Client: The target is the endoribonuclease YbeY from the PVC group.

Target sequence: MKITFHHRQKDLKIASVRLRRYLLAFLLQKQVCCNEVIVHFVSKKKIGQLHKELFNDPTPTDCISIPLDSPQDTSPFSVLGEIFVCPKVACEYAAAHDGDPHRETLLYVIHGLLHLLGFDDIAAKDRKRMRSEEKKALALISHLQSDSS

Starting minibinder: GSEIMEFLAKSIEDRYRRKYPDREVRLYIDPRDGAYVVVLDDGRIARISRDPESEQLVIIEEDGKEIKIYR

This is the structural model for those sequences.
Amino acid sequence: MKITFHHRQKDLKIASVRLRRYLLAFLLQKQVCCNEVIVHFVSKKKIGQLHKELFNDPTPTDCISIPLDSPQDTSPFSVLGEIFVCPKVACEYAAAHDGDPHRETLLYVIHGLLHLLGFDDIAAKDRKRMRSEEKKALALISHLQSDSS
Amino acid sequence: GSEIMEFLAKSIEDRYRRKYPDREVRLYIDPRDGAYVVVLDDGRIARISRDPESEQLVIIEEDGKEIKIYR
Repeated sequence: MKITFHHRQKDLKIASVRLRRYLLAFLLQKQVCCNEVIVHFVSKKKIGQLHKELFNDPTPTDCISIPLDSPQDTSPFSVLGEIFVCPKVACEYAAAHDGDPHRETLLYVIHGLLHLLGFDDIAAKDRKRMRSEEKKALALISHLQSDSS
Repeated sequence: GSEIMEFLAKSIEDRYRRKYPDREVRLYIDPRDGAYVVVLDDGRIARISRDPESEQLVIIEEDGKEIKIYR
């Protein structure tokens, strides 16, 4: 699996080498067959423009996910989808909640990947499942962080 | 406006060209409604258009399957 990062913001420095390792472990655990996934880190202005174009709502949002190929697509080339994440929103949330913006940004990426895998969060039942999957992913990554330190 | 539509169309075009290297892939804009259309020479198609009532972008692939975009 190839993970492509597009860095289009300066609000938070992204540790791309470590992040790629974490996301590869997550996608392997989920048995994703696709060859590629694309993650864009964008400014608050850009995510608002995307939100307006896609949902007719210009307010900033934490992430936007566009699924493309099925997670089970075994063709020689397949793209799971594209995710747009706004680290500035993560920074603002972390500041308001005395949290870590890097952890919040990681959560947004995981949340976006779960959407590409077909998890939803509109109905209460689906939100519970999404939160459970997020928790499992963060536990896996926490284990990887301990082993690499 | 249509910067996002063009981005999505080119993303789908690139994906099709890489996934089906033996096929001819064409990208054009339908002059009647401004939709971006990506089509393979075997008739497979993706259409990116704006819903006239909701003004939201809609991506429809073969057999009428709509791609669900998440926020």

Consultant: All structures and binding outcomes here are computed predictions, not measurements.

Client: What does Y70D do?

Consultant: It is predicted to destabilize the complex. The binder's Tyr70, in the C-terminal loop, lies against target Ser65, Pro67 and His115. Aspartate keeps the backbone hydrogen bond to Ser65 and still touches His115, but loses the other packing and puts a negative charge near target Asp120. Both effects probably hurt.

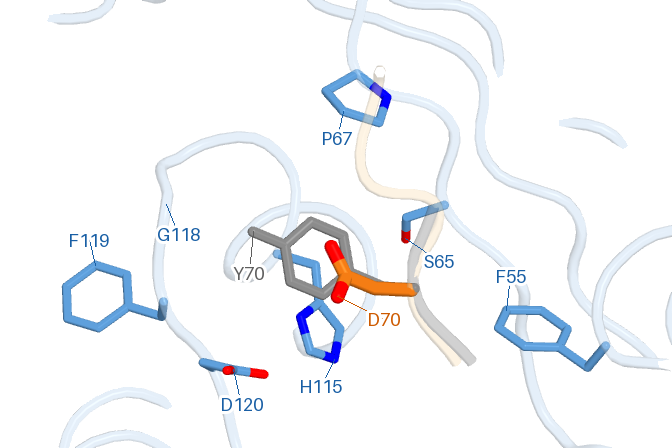
Y70D near target Ser65, Pro67, His115 and Asp120, with the old side chain gray, the new one orange and target residues blue. Dashes in these pictures mark polar contacts in a single prediction; the text counts only contacts that most of the models share.

Client: And I69L with Y70T?

Consultant: The pair is expected to reduce affinity sharply. Leucine meets the same target residues as Ile69: Leu54, Phe55 and Ile66. Threonine gives up the ring's packing against target Ser65 and Pro67, and binder Lys68 loses its salt bridge to target Asp120. The missing ring is a plausible cause, though leucine may contribute.

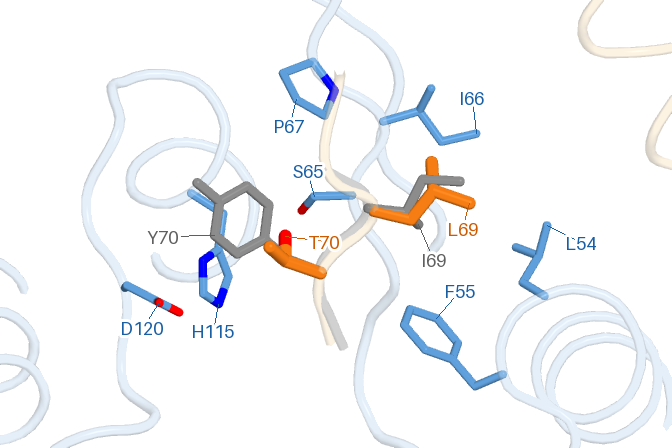
I69L and Y70T with target Leu54, Phe55, Ser65, Ile66 and Pro67.

Client: How about G1N and L8Y?

Consultant: They are predicted to destabilize the complex greatly. Binder position 1 has no lasting contact either way. In the first helix, Leu8 only grazes target Ile66, whereas tyrosine rests against Ile66 and Leu68 and hydrogen-bonds to the Pro67 backbone. These added contacts do not explain the loss.

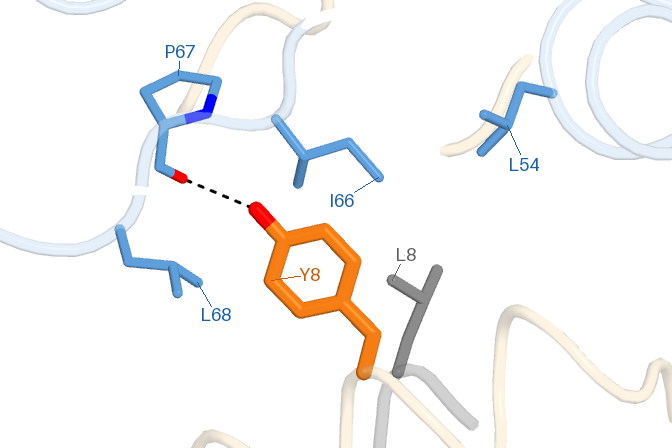
L8Y with target Ile66, Pro67 and Leu68.

Client: What happens with R18W and S54T?

Consultant: Expect a large reduction in affinity. The binder's helical Arg18 forms a salt bridge with target Glu36 and leans on Phe77. Tryptophan keeps only the Phe77 contact, while binder loop position 54 just brushes target Asn56 before and after. Losing the positive charge is the likelier cause, but this design does not isolate it.

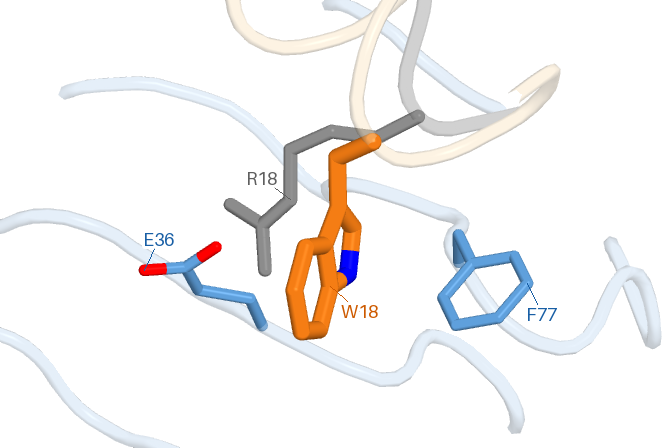
R18W with target Glu36 and Phe77.

Client: And R18V alone?

Consultant: This mutation is expected to reduce affinity. Valine still touches target Phe77 but offers Glu36 no complementary charge, and binder Lys19 loses its salt bridge to target Asp73. Hydrophobic contact alone seems insufficient here.

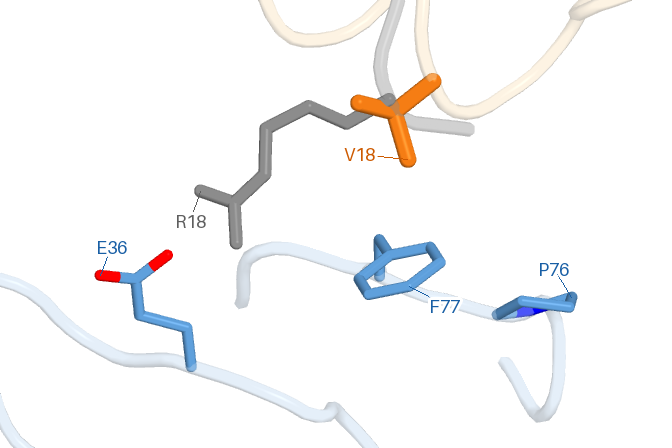
R18V with target Glu36, Pro76 and Phe77.

Client: What about R50D?

Consultant: It is predicted to destabilize the complex severely. Arg50, on the binder's third strand, pairs with target Glu53. Aspartate could turn that attraction into repulsion, but the design has no reliable bound structure in which to check this.

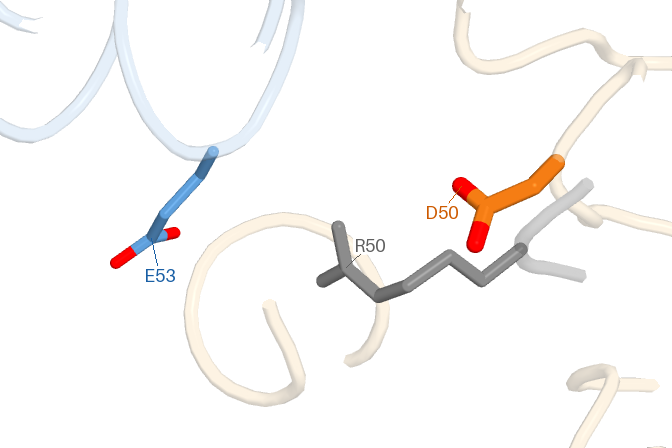
R50D with target Glu53.

Client: How do K19E and Y70F fare together?

Consultant: A steep reduction in affinity is expected, and the binder cannot be placed with confidence. In the parent sequence, helical Lys19 bridges to target Asp69 and Asp73 and touches Phe77, so glutamate would face an acidic patch. Phenylalanine removes only the Tyr70 hydroxyl, making the charge reversal the stronger suspect.

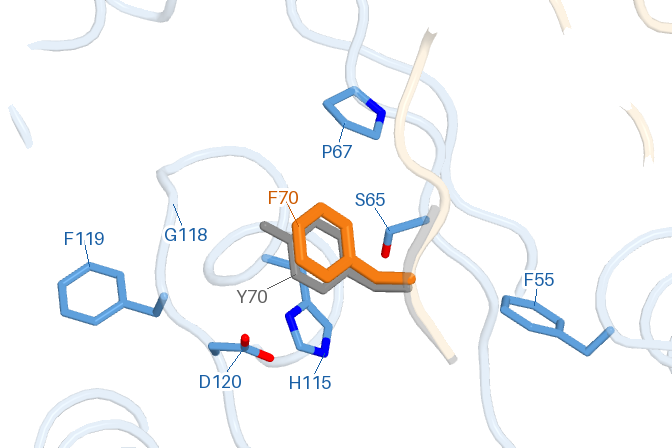
Y70F with target Ser65, Pro67 and His115.

Client: What does R15F do?

Consultant: It is predicted to destabilize the complex. Like the helical arginine it replaces, phenylalanine sits against target Leu68, Asp69 and Val79, but it cannot form the Asp69 salt bridge. Links from binder Ser11 to target Glu82 and binder Lys19 to target Asp73 also disappear. This acidic surface appears to need charge as well as bulk.

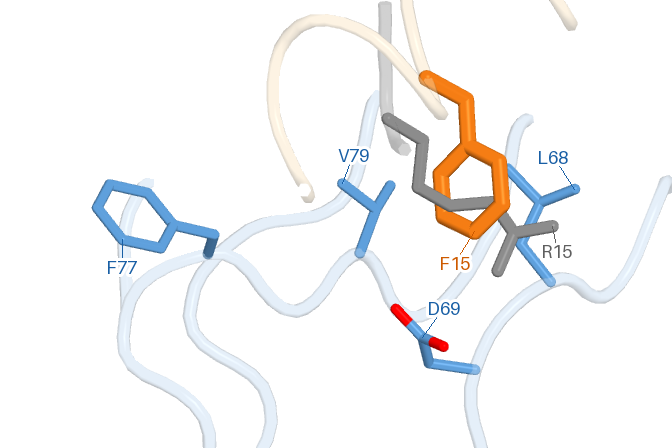
R15F with target Leu68, Asp69 and Val79.

Client: And Q56V?

Consultant: Reduced affinity is expected. The binder's loop residue Gln56 spans target Leu54 and Phe55, whereas valine reaches only Leu54, perhaps because it is shorter. Binder Arg50 also loses its salt bridge to target Glu53.

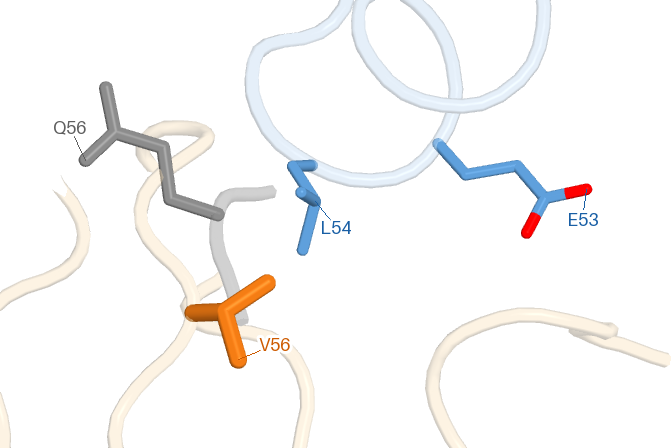
Q56V with target Glu53 and Leu54, the old binder overlaid on the new pose.

Client: What about F7H?

Consultant: It is predicted to stabilize the complex greatly, and this design becomes the parent sequence. Phe7, in the binder's first helix, lies against target His40, Glu82 and Phe84. Histidine gives up His40 and Phe84 but stays against Glu82 and hydrogen-bonds to it. A polar ring probably suits that carboxylate better than a nonpolar one.

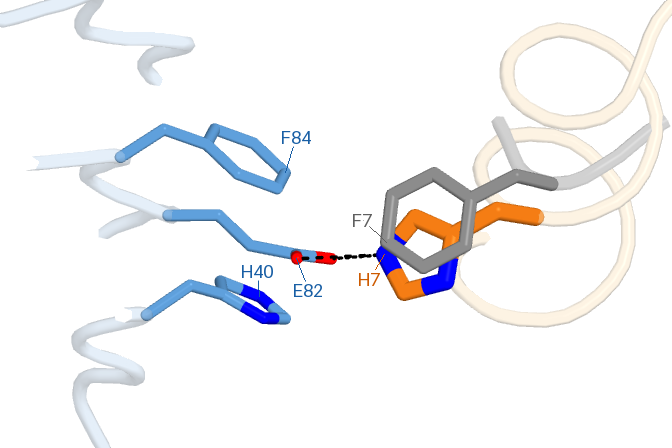
F7H with target His40, Glu82 and Phe84.

Client: How about E55D with I59V?

Consultant: Predicted affinity is essentially unchanged, so the parent sequence stays. The binder's loop residue Glu55 skims target Glu53 and Asn56, and aspartate skims only Asn56. On the fourth strand, valine loses Ile59's faint contact with target Ile66. Both side chains seem peripheral.

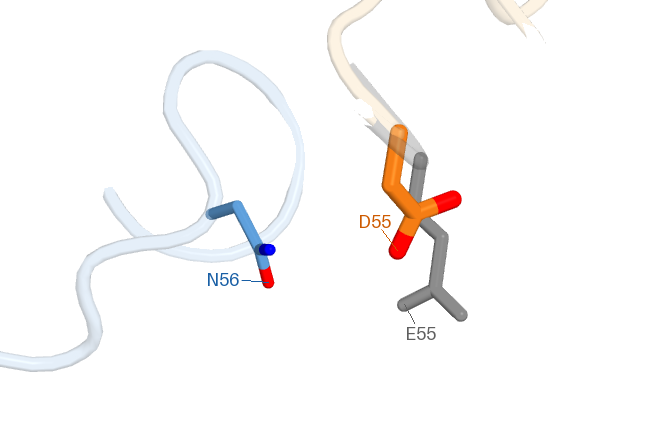
E55D with target Asn56.

Client: And R15Y?

Consultant: This is expected to reduce affinity substantially. Tyrosine preserves the packing with target Leu68, Asp69 and Val79, but trades the Asp69 salt bridge for a hydrogen bond. Binder His7 also loses its hold on target Glu82. A neutral donor apparently cannot stand in for arginine.

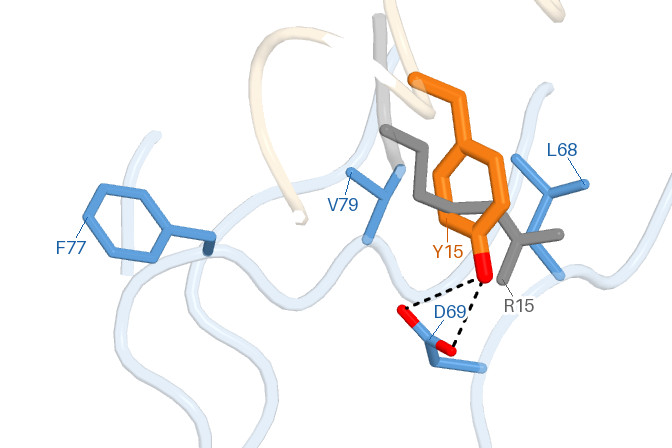
R15Y with target Leu68, Asp69 and Val79.

Client: What do L57A and I59T do?

Consultant: Together they are predicted to stabilize the complex, and both join F7H in the parent sequence. In the binder's loop, Leu57 rests on target Leu54 and makes a backbone hydrogen bond with Glu53. Alanine instead pairs its backbone with that of Leu54, while Thr59 has no persistent contact. Binder Glu3 and Ile4 gain hydrogen bonds to target Gln49 and Glu53, respectively, although binder Arg50 loses its salt bridge. Smaller side chains may let the surfaces settle differently, but neither mutation can take sole credit.

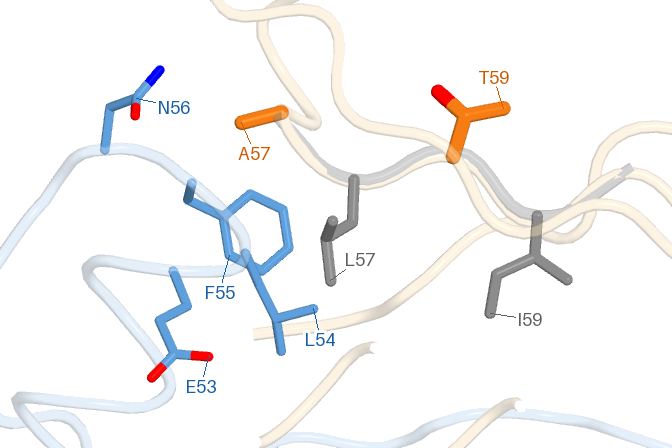
L57A and I59T with target Glu53, Leu54, Phe55 and Asn56, the old binder overlaid on the new pose.

Client: What about Y70F by itself?

Consultant: No real change in affinity is expected, and the parent sequence keeps tyrosine. Phenylalanine retains the backbone bond to target Ser65 and the packing with Ser65, Pro67 and His115. The hydroxyl thus looks dispensable, which further implicates K19E in the earlier pair.

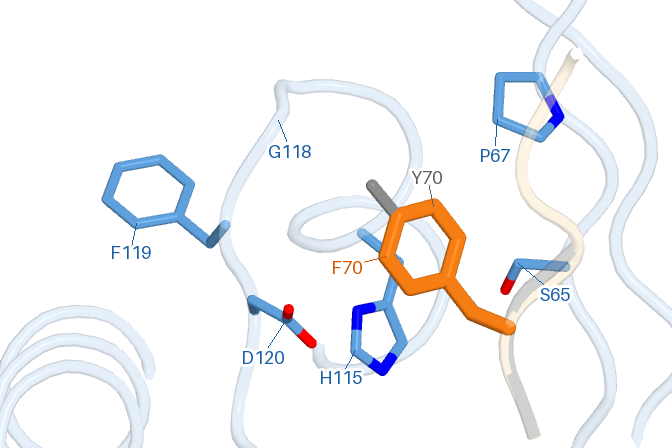
Y70F beside target Ser65, Pro67 and His115.

Client: And S11D with A57V?

Consultant: This design is predicted to destabilize the complex. Aspartate replaces the helical Ser11's hydrogen bond to target Glu82 with a like charge nearby. Valine keeps the backbone bond and adds contact with target Leu54, Phe55 and Asn56, but binder Arg50 loses hydrogen bonds to target Glu53 and Asn56. Repulsion, crowding or both could be responsible.

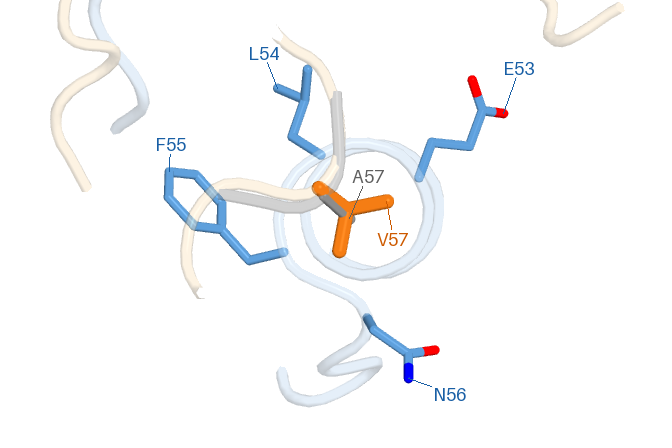
A57V with target Glu53, Leu54, Phe55 and Asn56.

Client: How does I69Y fare?

Consultant: It leaves predicted stability about the same and is not carried forward. Tyrosine covers target Leu54, Phe55 and Ile66 as isoleucine does, adding a hydrogen bond to the Leu54 backbone. Hydrogen bonds lost at binder Glu3, Ile4 and Arg50 may offset that gain.

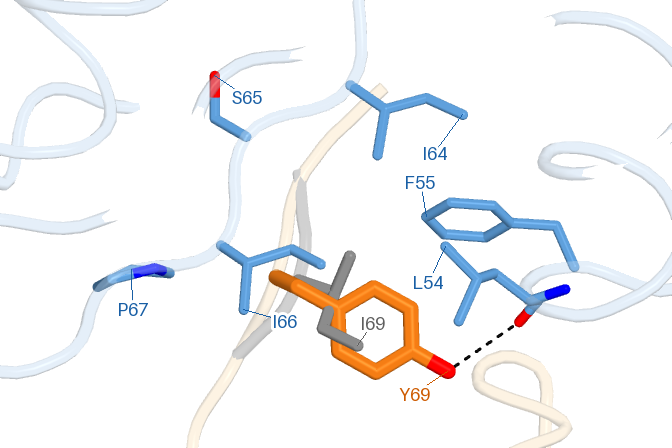
I69Y with target Leu54, Phe55 and Ile66.

Client: What about R18I?

Consultant: It is expected to reduce affinity markedly. Isoleucine stays against target Phe77 but lacks arginine's attraction to Glu36, and binder Lys19 slips off Phe77. Again, an uncharged side chain seems a poor fit.

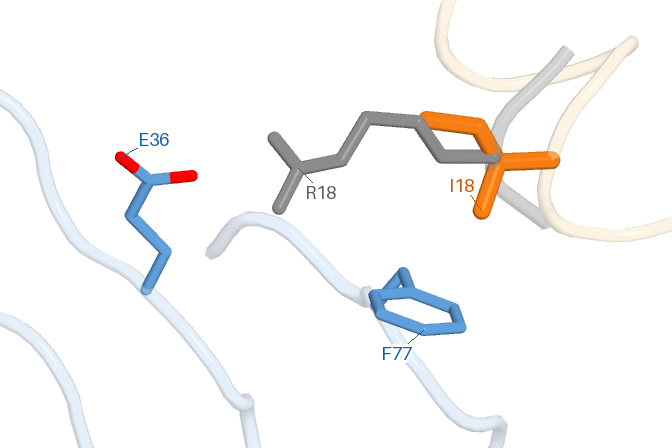
R18I with target Glu36 and Phe77.

Client: And A57D with I69R?

Consultant: Major destabilization of the complex is predicted. Neither new residue holds a contact, so Ala57's backbone bond to target Leu54 goes, as does Ile69's packing against target Leu54, Phe55 and Ile66. Binder Arg50, Pro52 and Val58 lose hydrogen bonds too. Charged groups are probably costly to bury against this hydrophobic patch.

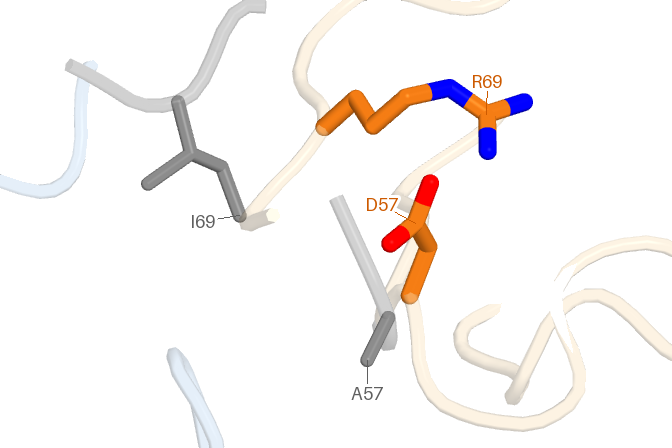
A57D and I69R, the old binder overlaid on the new pose, with no target residue near enough to draw.

Client: What does R18K do?

Consultant: Affinity is expected to hold roughly steady, and the parent sequence keeps arginine. Lysine touches target Phe77 without forming the Glu36 salt bridge. That suggests a long, positively charged side chain matters more than this particular bridge.

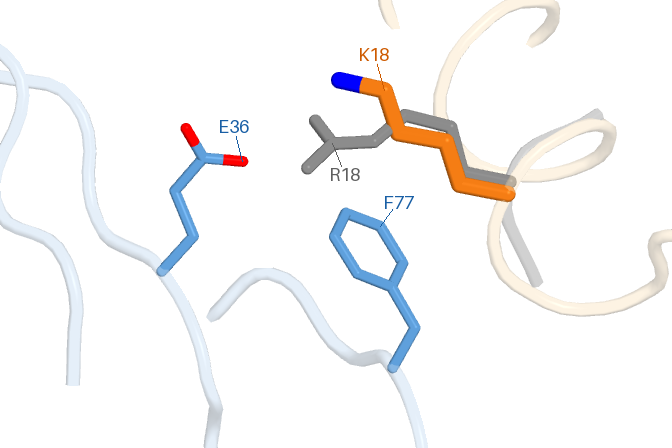
R18K with target Glu36 and Phe77.

Client: Which design is best overall?

Consultant: The one carrying F7H, L57A and I59T, which together are expected to enhance affinity greatly over the start.

Final sequence: GSEIMEHLAKSIEDRYRRKYPDREVRLYIDPRDGAYVVVLDDGRIARISRDPESEQAVTIEEDGKEIKIYR

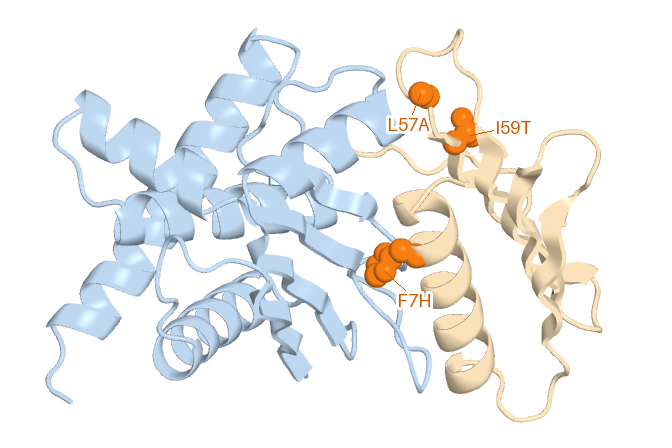
The final complex, with the target pale blue, the binder pale orange and side chains that differ from the start as orange spheres.

Client: What does this target want from a binder?

Consultant: Along the binder's helix, the predictions favor partners for the target's acids: histidine at 7 and serine at 11 for Glu82, arginine at 15 for Asp69, arginine or lysine at 18 near Glu36 and Phe77, and lysine at 19 for Asp69 and Asp73.

Elsewhere they favor alanine at 57, together with threonine at 59, in an arrangement where the backbones of binder residues 57 and 58 bond to target Leu54 and binder Arg50 reaches target Glu53 and Asn56. Binder position 69 suits isoleucine or tyrosine over target Leu54, Phe55 and Ile66, and position 70 an aromatic ring against target Ser65, Pro67 and His115.

They disfavor acids facing the target's acids, hydrophobic or aromatic replacements at binder positions 15 and 18, and charges introduced together at 57 and 69. Extra contacts alone do not guarantee higher predicted affinity.